Scientist: The target is an SMI1/KNR4 family protein from Pseudomonas: MQLPDAYVQMLNSADGFSLQNGVILYSSSELVERNKTLEVDKYASAYLAIGDDSGGRSIMLPLAGKGVYLVDQGSMDSDEFKRIGMSLTDWITDGCVI

The starting minibinder is: MERYDKESKEIIEFLREVLKELLEEARREGEVEAWVKKGEAEYRIIIQAPRPERVIVNIYKYVNGKLVKQIKLSLKDLEELQ

Computed backbone of the complex, before any changes:
């Protein structure tokens, strides 16, 4: 599976971190395990879970295209995805606002 | 599970009975949140169980208000603790 270029750049700059607003971005060493535990390929196969909000919601990055989304981990229902950033780069530059 | 490091296994073990109780509540309510304090650490536990086959557990460890570790468990992981 090929990761989005912007995401690879983020991991190279900062491989995993957490913010005071509760956002957690997974390290490259955690990424596969977190996505397997969440069963992302079963529930949201066009996306990658790159982090969470420390409150039961996943931060989802599309494998193709733009946007950053937030969804309840329990449902992981793409119909309920809330767009929280226009692109990964913009979202990070704006301070990972959720 | 083999994918968990030693500290994570120790945390899961000491929370074993609490996780069982919280899972029962999450299955009734869909979701549950609890805090457990042990020593200088505080653990926040969120279990989401909207359907019988879907259970996601998050355990967040805080020391002095700072997140230092996150553990995720699936339904399969919980069944292996039995």
């Amino acid at each position: 599976m090929q990761l989005p270029d912007a995401y690879v750049q983020m991991l190279n700059s900062a491989d995993g971190f957490s913010l005071q607003n509760g956002v957690i971005l997974y390290s490259s060493s955690e990424l596969v395990e977190r996505n397997k535990t969440l069963e992302v390929d079963k529930y949201a196969s066009a996306y990658l879970a790159i982090g969470d909000d420390s409150g039961g919601r996943s931060i989802m990055l599309p494998l193709a295209g733009k946007g950053v989304y937030l969804v309840d981990q329990g449902s992981m229902d793409s119909d309920e995805f809330k767009r929280i950033g226009m692109s990964l780069t913009d979202w990070i530059t704006d301070g990972c606002v959720i | 599970m083999e994918r968990y490091d030693k500290e994570s296994k120790e945390i899961i073990e000491f929370l074993r009975e609490v996780l069982k109780e919280l899972l029962e509540e999450a299955r009734r309510e869909g979701e549950v949140e609890a805090w457990v304090k042990k020593g200088e650490a505080e653990y926040r536990i969120i279990i989401q169980a909207p359907r019988p086959e879907r259970v996601i557990v998050n355990i967040y460890k805080y020391v002095n208000g700072k997140l230092v570790k996150q553990i995720k468990l699936s339904l399969k992981d919980l069944e292996e603790l039995q």

Every structure and outcome we discuss is a model prediction, not an experimental result.

The first substitution is Tyr60Phe, on the binder's third strand. The tyrosine rests against target Ile24 and Ser54 and hydrogen-bonds to Asp52. What is the net effect on binding?

Colleague: A predicted gain, so this variant becomes the reference, the design that we build on and compare against. Phenylalanine keeps the packing and gives up the hydrogen bond, while binder Lys72 trades contact with target Leu38 for Tyr26. The ring seems to be what matters, and the hydroxyl may not repay the cost of leaving water.

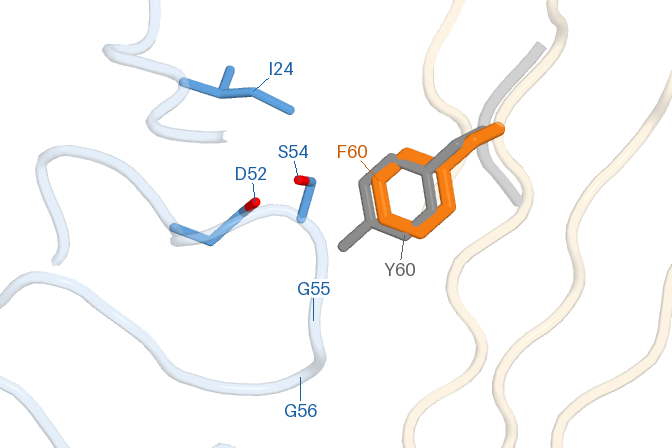
Binder Tyr60Phe, with the old side chain gray, the new one orange, and target residues including Ile24, Asp52 and Ser54 blue. Dashes in these pictures mark polar contacts in a single prediction; only those that persist from model to model count as bonds in the text.

Scientist: I only have budget for variants that improve binding. Does Tyr4His qualify? This binder loop tyrosine only grazes target Glu33.

Colleague: It doesn't; predicted binding is flat, and the reference stays. Histidine also just grazes Glu33. Elsewhere, binder Arg54 gains packing against target Gly74, and binder Arg3 loses its packing against Glu33. Neither ring appears engaged enough here to matter.

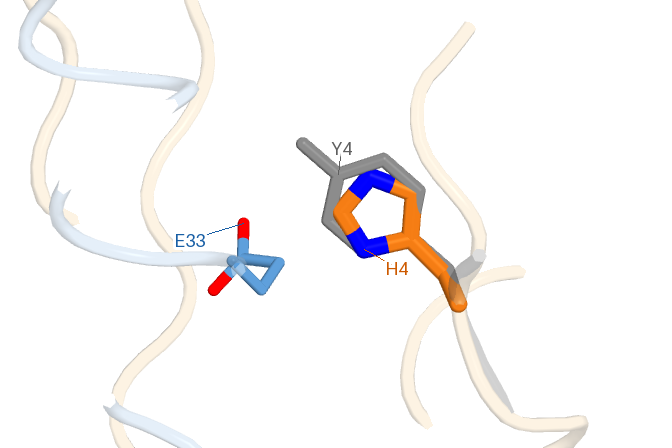
Binder Tyr4His beside target Glu33.

Scientist: In the same loop, binder Arg3 lies against target Glu33, forms a salt bridge with it and hydrogen-bonds to Thr37. Can I order Arg3Met without worrying about losing binding?

Colleague: Yes, binding is expected to improve, and this becomes the reference. Methionine lies against target Glu33 and Lys36. Binder Tyr4 now packs against Glu33 and hydrogen-bonds to it and Thr37. Removing arginine may let its neighbor take over the polar contacts with this helix.

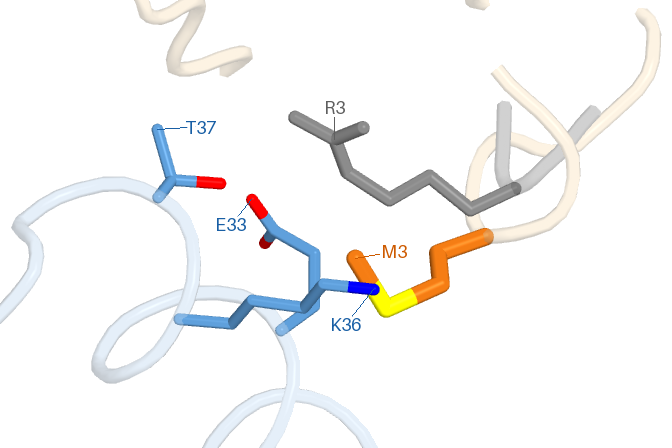
Binder Arg3Met with target Glu33, Lys36 and Thr37.

Scientist: In this reference, binder Lys72 on the fourth strand touches target Tyr26, Arg34 and Leu38, with a salt bridge to Asp52 and a hydrogen bond to Gln73. Is binding increased, decreased or unchanged by Lys72Ile?

Colleague: Increased, in the prediction, and the substitution is carried forward. Isoleucine sits against target Arg34 and Thr37. Binder Arg51 gains a hydrogen bond to the target's Ser75 backbone, and binder Arg54 and Ile56 settle against target Gly74 and Gln73, respectively, though Tyr4 loses its packing. Lysine's polar bonds probably don't cover the cost of partly burying a charge.

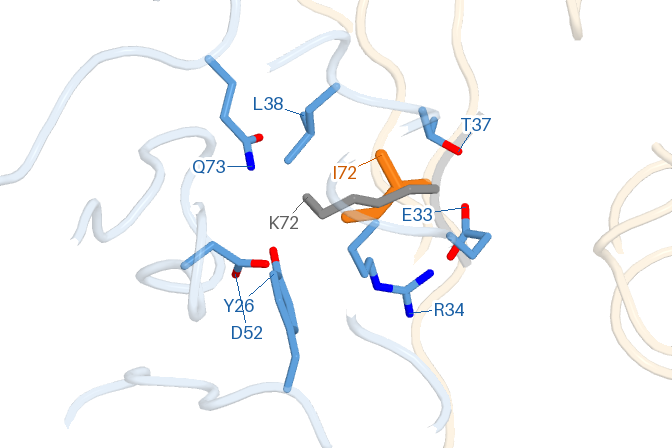
Binder Lys72Ile among target Arg34, Thr37, Leu38, Asp52 and Gln73.

Scientist: Binder Glu31, on the first strand, sits near the likewise negative target Asp72. What is the net effect of Glu31Arg?

Colleague: No net effect is predicted, so Glu31 stays. Arginine removes the like-charge pairing and hydrogen-bonds to the backbone of target Gly55. Those contacts look favorable and don't explain the flat result.

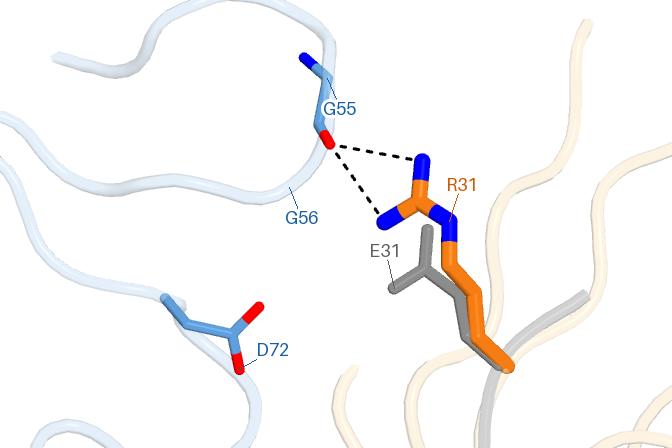
Binder Glu31Arg with target Gly55, Gly56 and Asp72.

Scientist: From a loop, binder Arg54 hydrogen-bonds to the backbones of target Leu38, Gln73 and Gly74, and leans on Tyr43 and Gly74. Does Arg54Tyr earn a place in my budget?

Colleague: It doesn't; predicted binding falls sharply, and the reference stands. The binder takes a different pose, with the tyrosine against target Leu48. Arginine can donate hydrogen bonds in several directions, which tyrosine cannot, so it probably anchors the original arrangement.

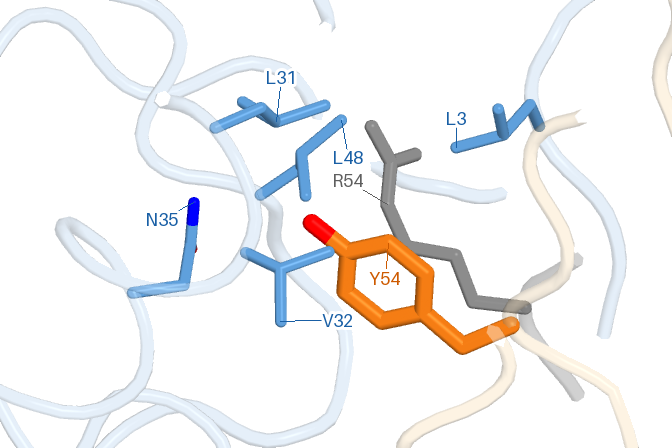
Binder Arg54Tyr near target Leu3, Leu31 and Leu48, with the reference binder overlaid on the variant's pose.

Scientist: Can I safely order Arg54Ser, replacing that same backbone-binding arginine?

Colleague: No, binding is expected to drop steeply, so we keep arginine. The model cannot place this variant reliably, leaving no contacts to interpret. Serine is presumably too short to span the backbone groups that arginine links.

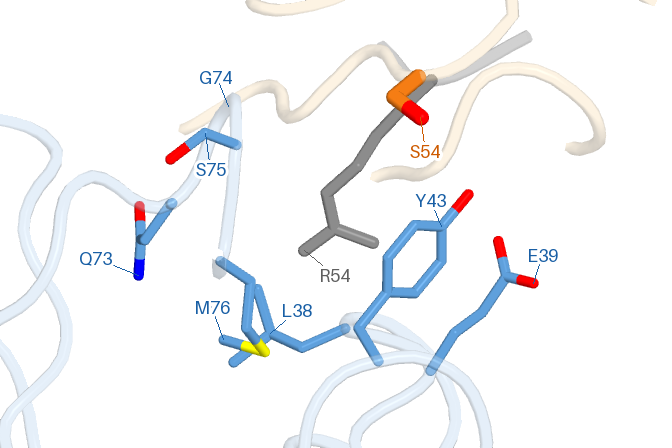
Binder Arg54Ser overlaid on the reference pose, with target Leu38, Tyr43, Gln73 and Gly74.

Scientist: Binder Ile72 rests against target Arg34 and Thr37. How would you classify Ile72Glu?

Colleague: As a large decrease in predicted binding, so Ile72 remains. Glutamate forms a salt bridge with target Arg34, touches Thr37 and Leu38, and hydrogen-bonds to Gln73, but it also sits near the negative Asp52. Binder Gln70 gains packing against Arg34, while binder Arg51 loses its backbone bond. Both lysine and glutamate trail isoleucine, suggesting that either charge is costly here, with repulsion adding to glutamate's penalty.

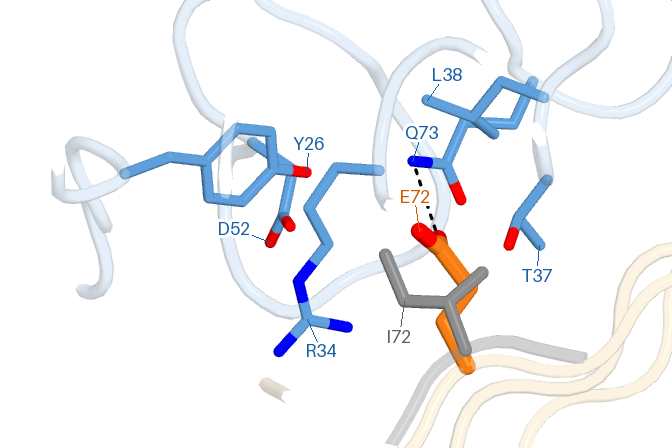
Binder Ile72Glu among target Arg34, Thr37, Leu38, Asp52 and Gln73.

Scientist: On the second strand, binder Ile46 covers target Gly55. What does Ile46Leu do to binding overall?

Colleague: The model shows no net effect, and the reference is unchanged. Leucine covers the same glycine, so the exact branching of the side chain seems unimportant.

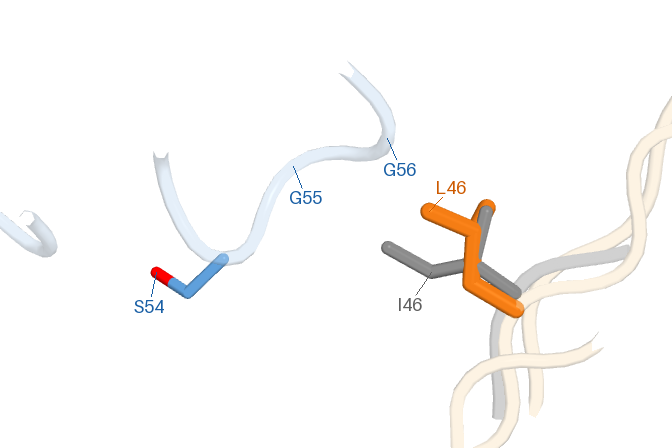
Binder Ile46Leu with target Ser54, Gly55 and Gly56.

Scientist: Back to binder Arg54, with its bonds to the target backbone and its packing against Tyr43 and Gly74. Does Arg54Lys qualify for the budget?

Colleague: It doesn't; computed binding goes down, though less than with tyrosine or serine, and arginine stays. Lysine lies against target Tyr43, Gly74 and Ser75 but makes none of the backbone hydrogen bonds. A long, positive side chain apparently preserves the placement without replacing arginine's guanidinium group.

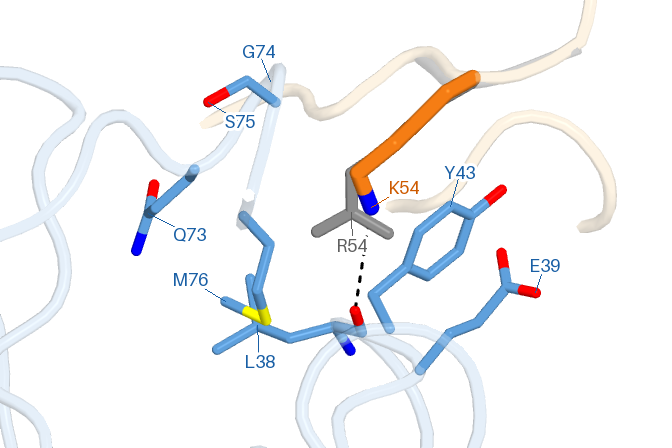
Binder Arg54Lys with target Leu38, Tyr43, Gln73, Gly74 and Ser75.

Scientist: Ile46Phe puts a ring where the binder's isoleucine meets target Gly55. Can I order it without losing binding?

Colleague: Yes, binding is predicted to hold steady, though the reference keeps Ile46. The ring reaches target Gly56 as well as Gly55, and binder Tyr4 regains packing against target Glu33. However, binder Arg51 loses its bond to target Ser75, and binder Arg54 its packing against Gly74. These changes may offset each other.

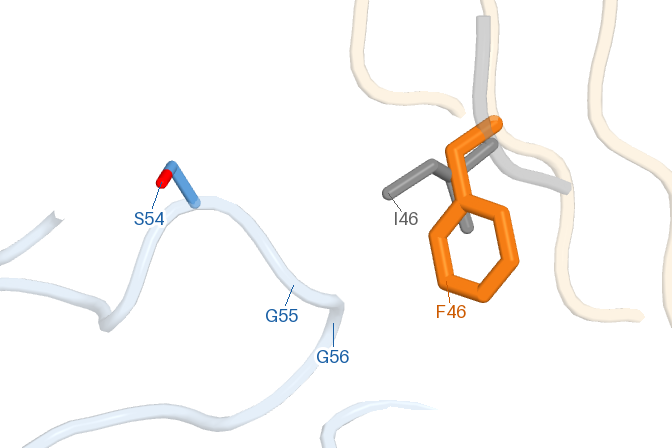
Binder Ile46Phe with target Ser54, Gly55 and Gly56.

Scientist: Binder Leu67, on the fourth strand, contacts target Ile24. Does Leu67Asp leave binding increased, decreased or unchanged?

Colleague: About unchanged in the model, so Leu67 stays. Aspartate hardly reaches Ile24, and binder Phe60 loses its contact there too. This hydrophobic contact seems to contribute little.

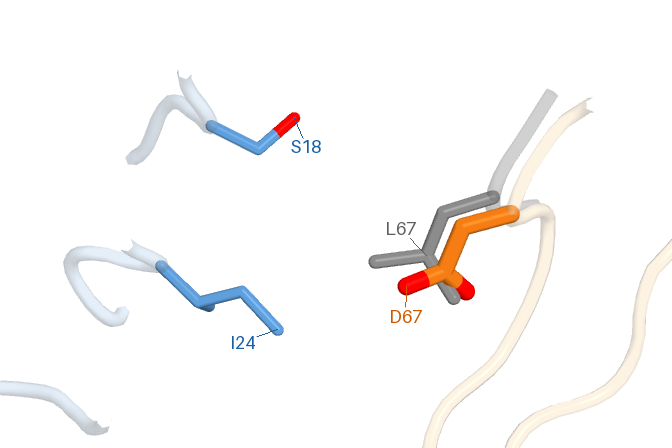
Binder Leu67Asp near target Ser18 and Ile24.

Scientist: Binder Met3 lies along target Glu33 and Lys36. What is the net effect of Met3His?

Colleague: Essentially none is predicted, and we keep methionine. Histidine touches Glu33 but not Lys36. That suggests the earlier gain came more from removing arginine than from anything particular to methionine.

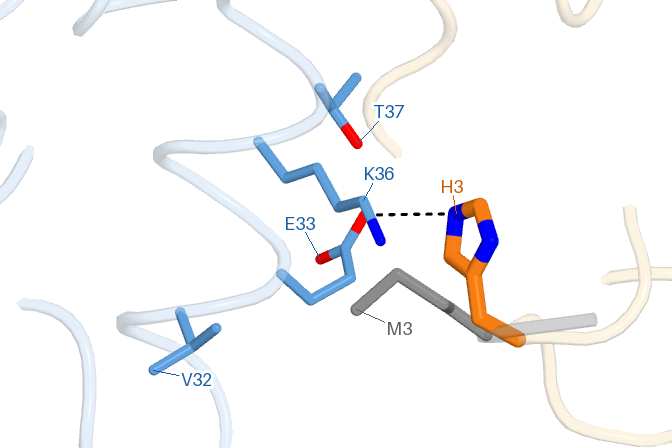
Binder Met3His with target Val32, Glu33, Lys36 and Thr37.

Scientist: On the fourth strand, binder Gln70 hydrogen-bonds to target Asp52 and, through its own backbone, to Arg34. Does Gln70Ile qualify as an improvement?

Colleague: It doesn't; predicted binding goes down, so Gln70 stays. Isoleucine keeps the backbone bond but loses the one to Asp52. It also settles against target Ile24, while binder Phe60 and Leu67 lose contact with that residue. Since Leu67Asp tolerates a similar loss of packing, the missing hydrogen bond is the likelier cause.

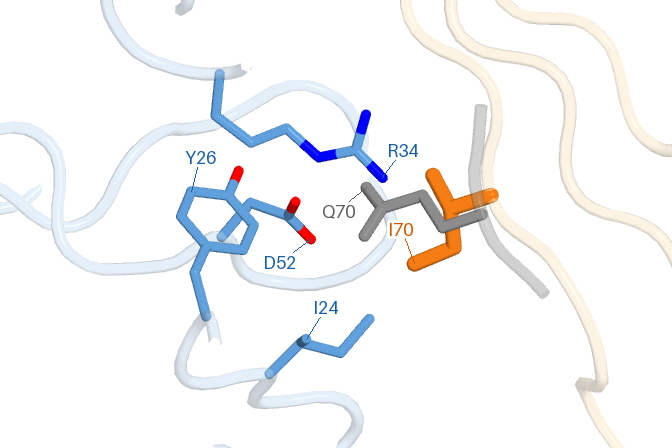
Binder Gln70Ile with target Ile24, Tyr26, Arg34 and Asp52.

Scientist: Arg54Met puts another long side chain where the binder grips the backbones of target Leu38, Gln73 and Gly74. Can I order it without worry?

Colleague: No, a large drop in binding is predicted, and the reference holds. The pose changes, and methionine only brushes target Met1, Leu3 and Leu48. Length without charge or hydrogen-bond donors appears insufficient.

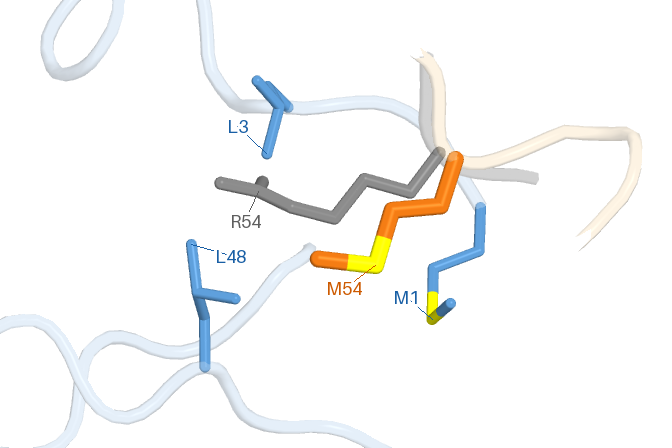
Binder Arg54Met near target Met1, Leu3 and Leu48, with the reference binder overlaid on the variant's pose.

Scientist: How would you classify Arg54Ile, which replaces that same binder arginine beside target Tyr43 with a branched hydrophobic residue?

Colleague: Predicted binding is greatly decreased, so arginine stays. The binder again sits differently, with isoleucine just skimming target Leu3 and Leu48. Like methionine, its side chain cannot donate the bonds that seem to secure this loop.

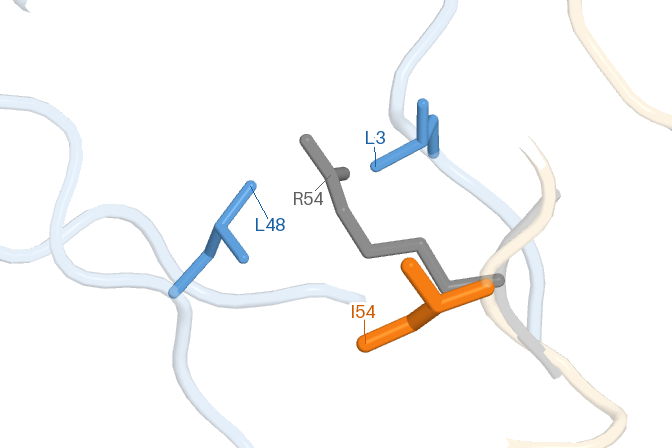
Binder Arg54Ile near target Leu3 and Leu48, with the reference binder overlaid on the variant's pose.

Scientist: Which design is best overall?

Colleague: Arg3Met/Tyr60Phe/Lys72Ile, which is predicted to bind far better than the starting design and has a confidently modelled interface. Its sequence is: MEMYDKESKEIIEFLREVLKELLEEARREGEVEAWVKKGEAEYRIIIQAPRPERVIVNIFKYVNGKLVKQIILSLKDLEELQ

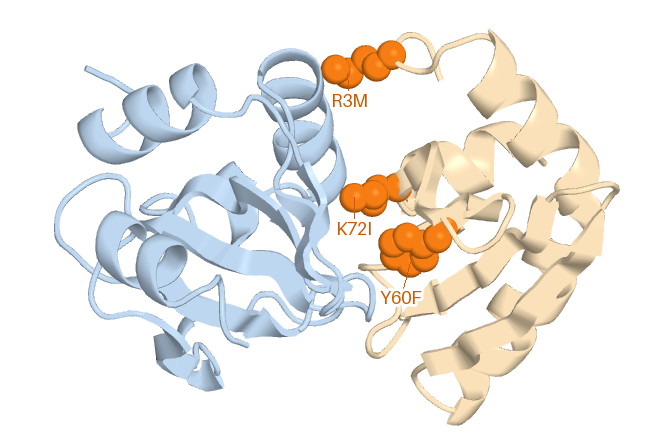
The whole final complex, with the target pale blue, the binder pale orange and the Arg3Met/Tyr60Phe/Lys72Ile side chains as orange spheres.

Scientist: So what does this target want from a binder?

Colleague: Above all, the predictions favor arginine at binder position 54, bonding to the backbones of target Leu38, Gln73 and Gly74. They also favor a nonpolar isoleucine at 72 against target Arg34 and Thr37, phenylalanine over tyrosine at 60, and glutamine at 70 to partner target Asp52. At binder position 3, beside target Glu33, methionine beats arginine, and histidine does about as well as methionine.

Binder positions 4, 31, 46 and 67 tolerate the substitutions tried without a predicted gain, although position 4 is only probed before its tyrosine forms hydrogen bonds. The predictions argue against replacing binder Arg54, even with lysine, against a charge at 72, especially a negative one, and against trading Gln70's polar side chain for a hydrophobic one.